# Substitutions in a minibinder against a DUF2059 protein

The target was a DUF2059 domain-containing protein from Chryseobacterium sp. Leaf180, possibly a single domain of it. Its site was largely helical and hydrophobic, with scattered charged residues.

Target sequence: MLFCQKTNPDIFNKITAEVANFKVDTSAVPQDRLIAEIIELRQAKGRFNNNEAIVFKISEDHSKGNLTADKAKNMETFFTIGKGKTWLDNAVMRIYRTLFTLSEIEKLTRFYRSSAGQKFAEMIVDGLKKGHAKAMIKNN

Starting binder, 68 residues: NDDDDDDDRKRRMRYIKKVIYLIIETAKEILKKLGLGDLAGLLEKSIIIDFVFDFKILNILDEIEKNQ

Here is the predicted structure of the unmutated complex.
């Protein structure tokens, strides 16, 4: 019925297999000028990142009783230890590399370093922390 | 209608939605297997906010340059 009764260790093997079928390349990004500029952009946008927001939400849901301890532990492990964190960071970096030209990355960085850009970035981070991100996403 | 105009941006936006969708759907499948389907929405919103706003900012900045 269950594969070996104790399938929790098998969750990581299944995750690895599903990631292997994923189209987006999650391997380590090349260390080139474009990647260096994307790192500058992400630093200008702020240091709170998608992984930390997710881990914070998992912990909050567990403390409220919306998540069992086993599920919270499995998910926190995925996003904090090696493979899950690395997978998401590399995927995001590769998306930026694919989506934007060097010139566009430089424009975004200049915007986010401006006073208006800093206020905008702070509003986004605050919205994510408060769980009200829906109010910040417009249907345009 | 703008079928031929601004094709590079439209093409990149469609590609990005596809890539973001693939990342999100993979994470959602993993989250569902862990019983964490409610967190899929937070992950999706977090990723979408990063890329959609950056794309909109670029469009605004380019429109400002065009109108000078």

Every structure and binding outcome here came from computation, not experiment.

Below, spelled-out residues belong to the binder and three-letter names to the target. The binder's first helix lay along Phe22, Ile95 and Leu99. Its second reached from Met75 to Phe111 and Phe120, with aspartates 50 and 54 paired to Lys45. Each round modified the running best, initially this design.

## Round 1: arginine 9 to tyrosine, isoleucine 30 to serine, leucine 39 to glutamate

Arginine 9 grazed Glu104, isoleucine 30 touched Ile15, and leucine 39 met Lys57, Ile58 and Met75. With these substitutions, the binder was predicted to grip worse. The pose shifted, positions 9 and 30 lacked steady partners, and glutamate 39 faced Phe78 and Phe79, probably poor surroundings for a charge.

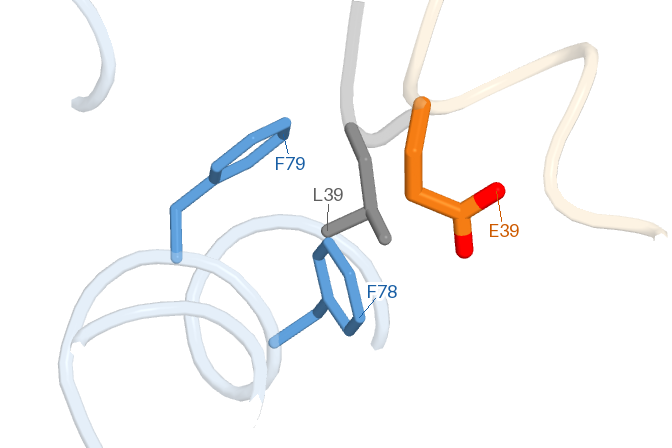
Leucine 39 (gray, old binder overlaid on the new pose) to glutamate (orange), with target Phe78 and Phe79 (blue). Each close-up shows one of several predicted models, with close polar atoms joined by dashes; the discussion ignores those that don't recur across predictions.

## Round 2: phenylalanine 53 to leucine

The ring rested against Phe120, Ile124 and Met136. Against the target, leucine made for an essentially unchanged binder in the prediction. It kept only Ile124, suggesting that the full ring was dispensable.

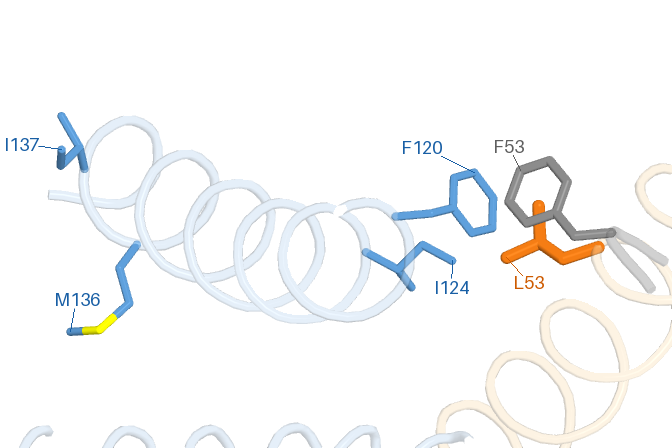
Phenylalanine 53 to leucine, with target Phe120, Ile124 and Met136.

## Round 3: phenylalanine 53 to methionine

The same ring, with the same partners, gave way to methionine. Taken on its own, this appeared neutral for computed binding. In a shifted pose, methionine reached Phe120 and Ile124, apparently an adequate hydrophobic stand-in. Phenylalanine stayed.

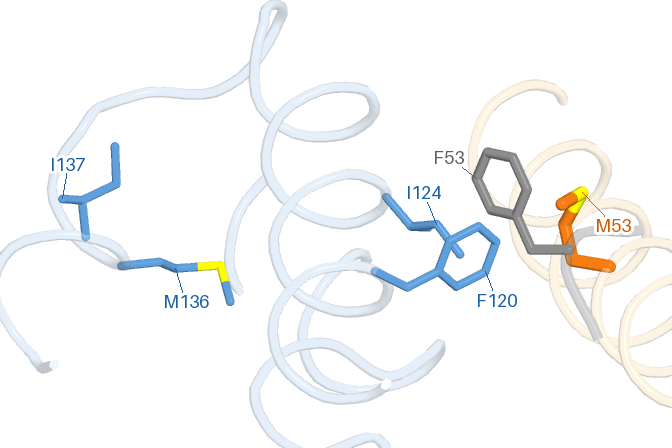
Phenylalanine 53 to methionine, with target Phe120, Ile124 and Met136.

## Round 4: isoleucine 47 to leucine

Isoleucine 47 only brushed Asn50 and Leu88. With leucine, the binder was predicted to grip better and became the running best. Leucine settled against Leu88 as the pose shifted. Branching farther from the backbone may have improved the fit, and leucine generally suits helices better.

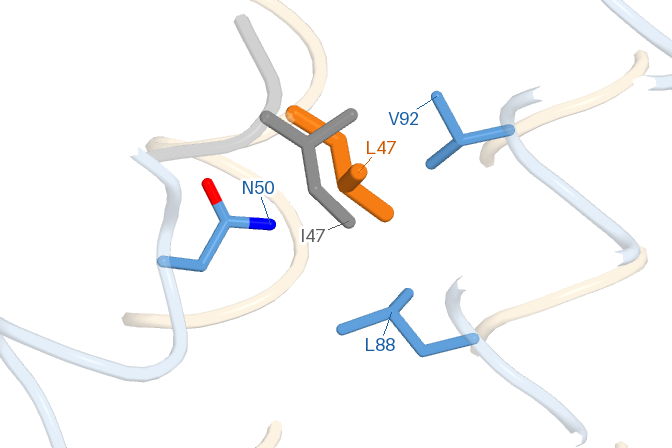
Isoleucine 47 to leucine, with target Asn50, Leu88 and Val92.

## Round 5: aspartate 8 to methionine, isoleucine 23 to leucine, lysine 56 to aspartate

Aspartate 8 touched Lys6 and hydrogen-bonded to Thr7, isoleucine 23 met Trp87 and Ala91, and lysine 56 had no steady partner. The substitutions made for a worse predicted binder. Positions 8 and 56 held no lasting contacts, and leucine 23 merely skimmed Phe22 and Ile95. Lost hydrogen bonds and looser packing could both have contributed.

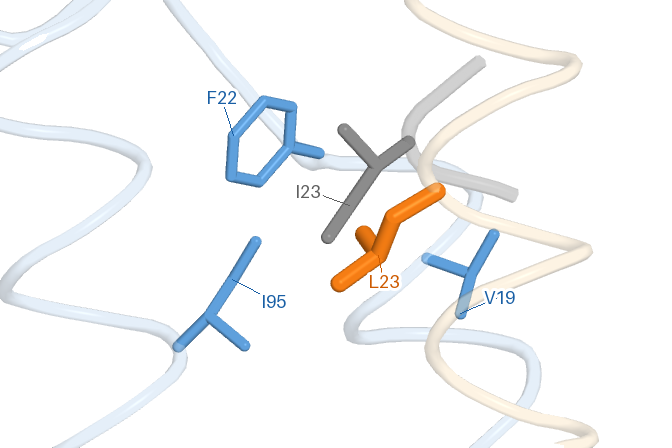
Isoleucine 23 to leucine, old binder overlaid on the new pose, with target Phe22 and Ile95.

## Round 6: arginine 9 to glutamine, leucine 39 to valine, isoleucine 49 to leucine

Arginine 9 paired with Glu104, leucine 39 touched Ile58 and Phe79, and isoleucine 49 met Met136 and Ile137. Together, the substitutions appeared to disfavor modelled binding. Glutamine lost the salt bridge, valine met Met75 and Phe79, and leucine 49 moved to Leu128. No single cause stood out.

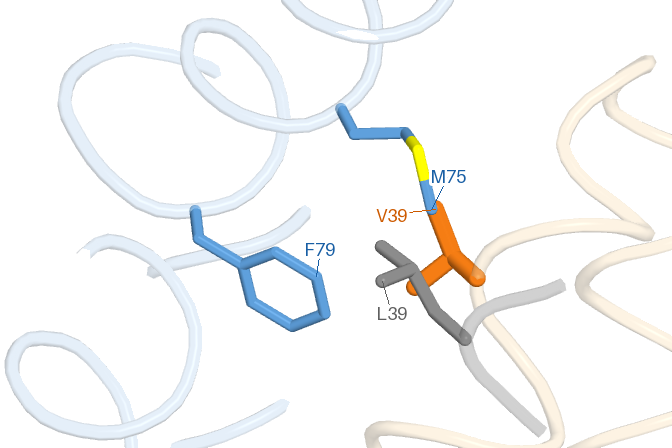
Leucine 39 to valine, old binder overlaid on the new pose, with target Met75 and Phe79.

## Round 7: threonine 26 to glutamine

Threonine 26 scarcely reached Val24. With glutamine, the predicted grip was about the same, and threonine stayed. Glutamine met Phe22 in a shifted pose, but losses elsewhere, including contacts with Ile95, perhaps offset that.

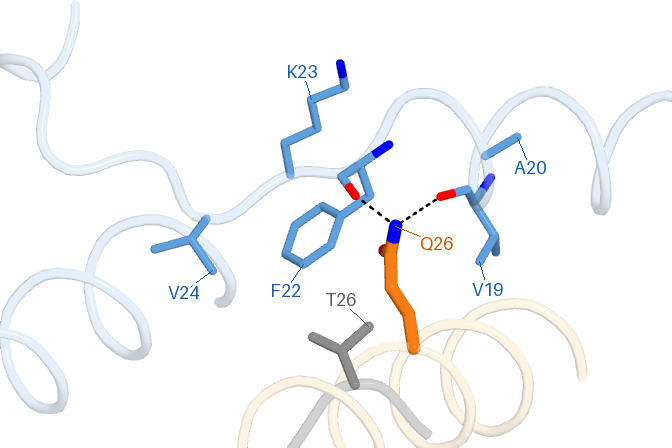
Threonine 26 to glutamine, with target Phe22 and Val24.

## Round 8: threonine 26 to glutamate, leucine 43 to threonine, phenylalanine 51 to leucine

Threonine 26 grazed Val24, leucine 43 touched Leu88, and phenylalanine 51 sat among Ile95, Tyr96 and Phe100. This set made for a far worse predicted binder. The pose moved, glutamate found no steady partner, and threonine 43 only brushed Ile54. Leucine 51 kept the ring's partners and added Leu99, so lost packing at 43 was a plausible but unisolated cause.

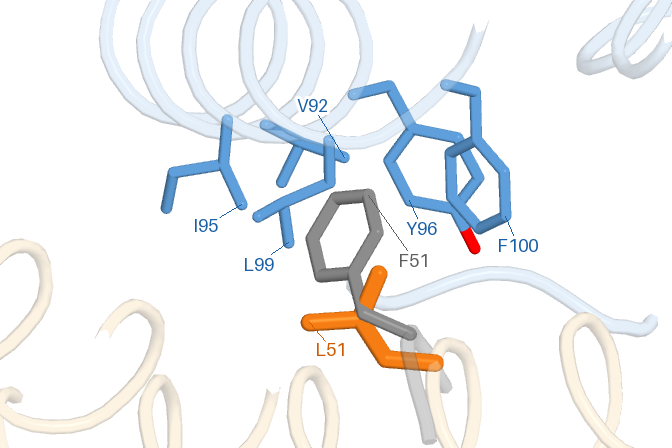
Phenylalanine 51 to leucine, with target Ile95, Tyr96, Leu99 and Phe100.

## Round 9: arginine 9 to lysine, leucine 47 to alanine, lysine 56 to arginine

Arginine 9 paired with Glu104, leucine 47 touched Leu88, and lysine 56 was unengaged. Jointly, the substitutions appeared to strongly disfavor computed binding. The binder could not be placed reliably. Since both other changes preserved charge, shortening leucine 47 was the likeliest suspect.

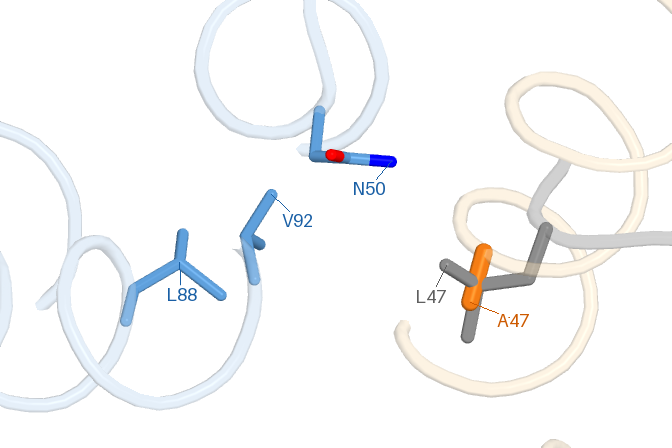
Leucine 47 to alanine, with target Asn50, Leu88 and Val92.

## Round 10: leucine 22 to phenylalanine, leucine 47 to lysine, phenylalanine 55 to tyrosine

Leucine 22 touched Val19 and Phe22, leucine 47 met Leu88, and phenylalanine 55 met Phe100. With these substitutions, the binder was predicted to grip far worse. No trustworthy arrangement emerged. A charge beside Leu88 may have been costly, though either new ring could also have fitted badly.

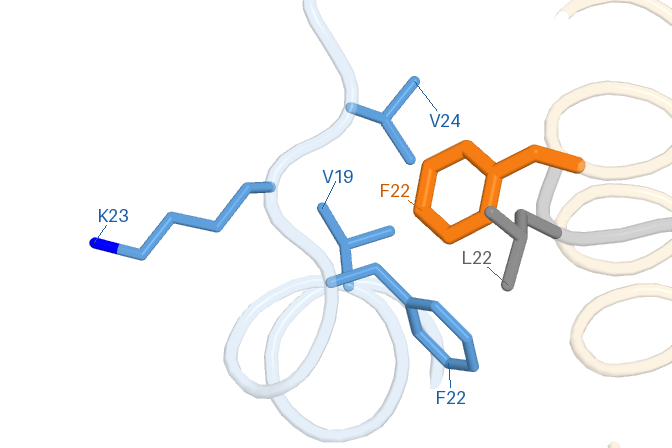
Leucine 22 to phenylalanine, with target Val19 and Phe22.

## Round 11: leucine 36 to alanine, phenylalanine 51 to histidine, phenylalanine 53 to glutamine

Leucine 36 touched Met75, while phenylalanines 51 and 53 covered the patches around Tyr96 and Phe120, respectively. The substitutions made for a far worse modelled binder. In a shifted pose, alanine kept Met75, histidine lost Phe100, and glutamine hardly reached Phe120 and Ile124. Placing polar groups against both hydrophobic patches probably hurt.

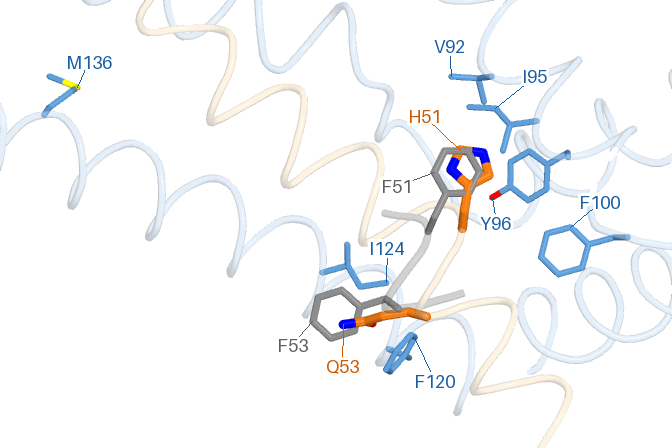
Phenylalanine 51 to histidine and phenylalanine 53 to glutamine, with target Tyr96, Phe100, Phe120 and Ile124.

## Round 12: leucine 61 to lysine

Leucine 61 lay against Lys107. Taken on its own, lysine appeared to strongly disfavor predicted binding. It made no lasting contact, plausibly because Lys107 repelled it, and the first helix also lost contacts.

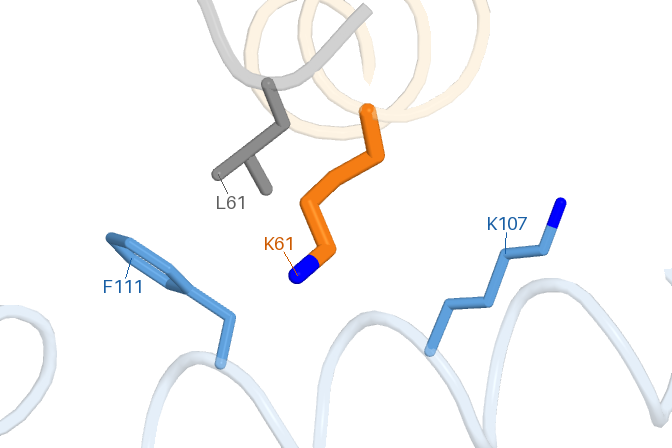
Leucine 61 to lysine, with target Lys107 and Phe111.

## Round 13: isoleucine 30 to phenylalanine, leucine 34 to tyrosine, leucine 42 to phenylalanine

In the running best, positions 30 and 34 had no steady partners, and leucine 42 touched Ile54. With these substitutions, the binder was predicted to grip better, and all three were carried forward. The pose shifted, and phenylalanine 30 reached Val24, Phe78, Lys83 and Trp87. Tyrosine 34 met Phe78, and phenylalanine 42 spanned Ala53, Ile54 and Lys57. The rings probably covered surface that smaller side chains had missed, though none was tested alone.

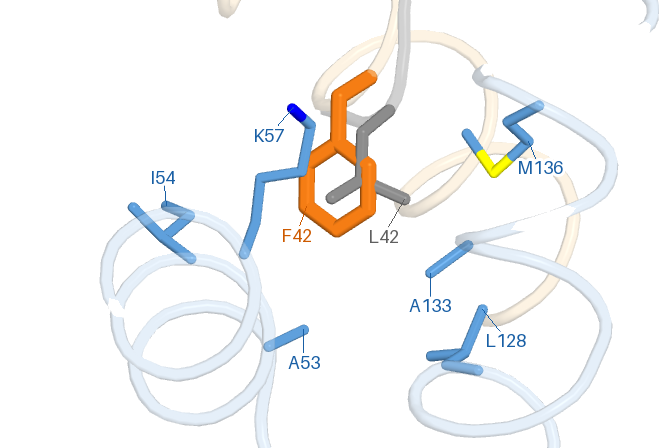
Leucine 42 to phenylalanine, with target Ala53, Ile54 and Lys57.

## Round 14: leucine 36 to alanine, serine 46 to asparagine, phenylalanine 55 to leucine

Leucine 36 touched Met75, Phe78 and Phe79; serine 46 grazed Asn50, Ala53 and Leu128; phenylalanine 55 met Leu99 and Phe100. The set made for a roughly unchanged predicted binder and was not kept. Alanine lost Met75 and leucine 55 lost Leu99, while asparagine gained a possibly compensating hydrogen bond to Asn50.

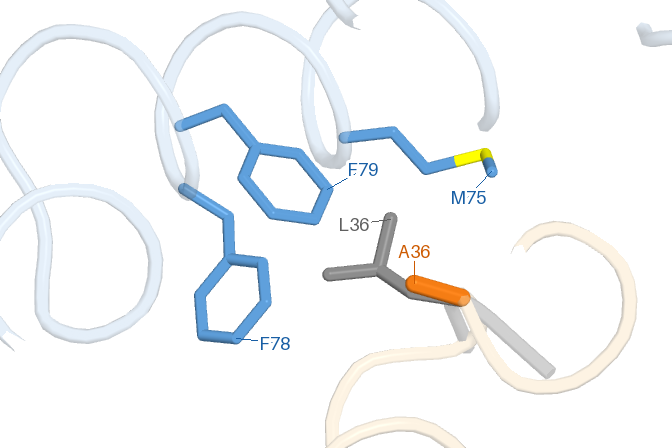
Leucine 36 to alanine, with target Met75, Phe78 and Phe79.

## Round 15: phenylalanine 55 to leucine

The ring bridged Leu99 and Phe100. Taken on its own, leucine appeared to disfavor computed binding. It held only Phe100, presumably for lack of reach. This suggested that one or both companion substitutions in round 14 had offset its cost.

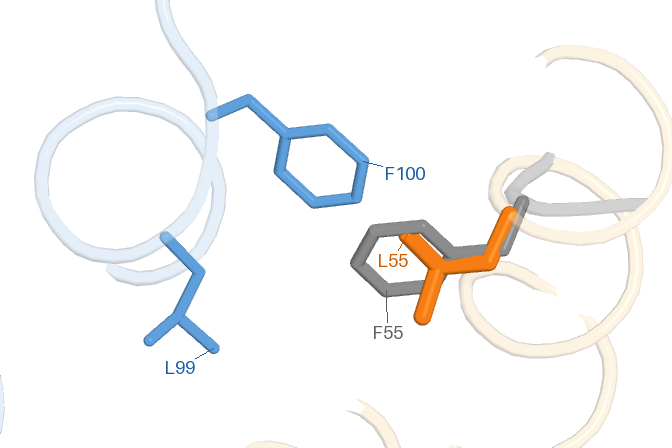
Phenylalanine 55 to leucine, with target Leu99 and Phe100.

## Round 16: arginine 12 to methionine, valine 19 to alanine, lysine 45 to proline

Arginine 12 paired with Glu104 and hydrogen-bonded to the Leu99 backbone. Valine 19 touched target Val19, Phe22 and Leu99, and lysine 45 brushed Asn140. With these substitutions, the predicted grip was far worse. No reliable placement remained. Losing arginine's polar bonds, trimming valine and putting proline in a helix were all plausible causes.

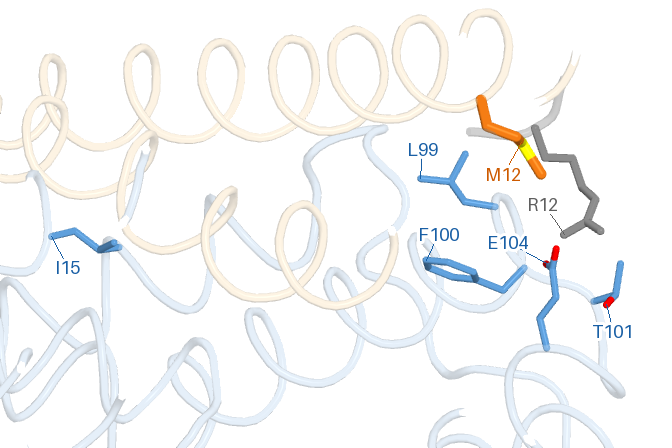
Arginine 12 to methionine, with target Leu99 and Glu104.

## Round 17: leucine 58 to methionine

Leucine 58 nestled among Phe100, Glu104, Lys107 and Leu108. Against the target, methionine made for a far worse predicted binder. The pose shifted and methionine kept only Glu104 and Leu108, suggesting that leucine's branched shape mattered beyond its hydrophobicity.

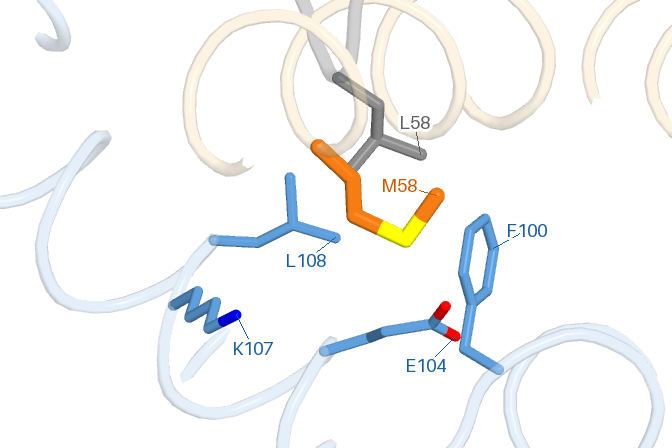
Leucine 58 to methionine, with target Phe100, Glu104, Lys107 and Leu108.

## The final design

The overall best came from round 13 and was predicted to bind far better than the start, with a confidently modelled interface. It combined isoleucine 47 to leucine with isoleucine 30 to phenylalanine, leucine 34 to tyrosine and leucine 42 to phenylalanine.

Final sequence: NDDDDDDDRKRRMRYIKKVIYLIIETAKEFLKKYGLGDLAGFLEKSLIIDFVFDFKILNILDEIEKNQ

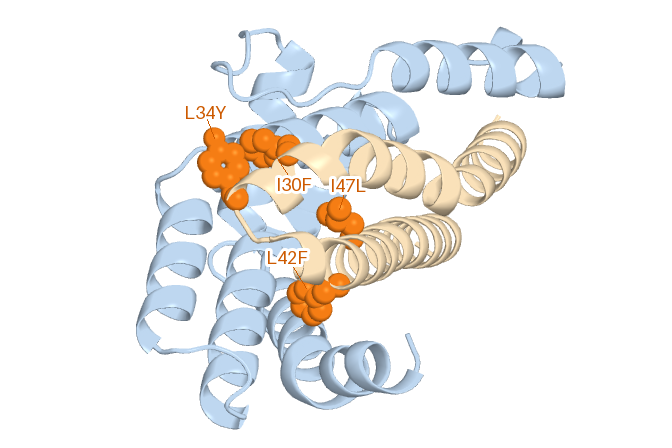
The final complex, with the target pale blue, the binder pale orange and side chains changed from the start as orange spheres.

## What this target wants from a binder

The predictions favored a broad, closely fitted hydrophobic face. Single substitutions supported leucine at binder positions 47, 58 and 61 and phenylalanine at 55, whereas 53 accepted phenylalanine, leucine or methionine. Aromatic rings at 30, 34 and 42 were favored as a group.

The best model also kept phenylalanine 51 and isoleucine 57 on hydrophobic patches, arginine 12 against Glu104, aspartates 50 and 54 against Lys45, and aspartate 62 and glutamate 65 against Lys107. None of these was varied alone.

The predictions argued against lysine beside Lys107, methionine at 58 and leucine at 55. Less certainly, because the evidence came from combined substitutions, they disfavored polar or charged side chains at 39, 43, 47, 51 and 53, alanine at 47, and proline within the second helix.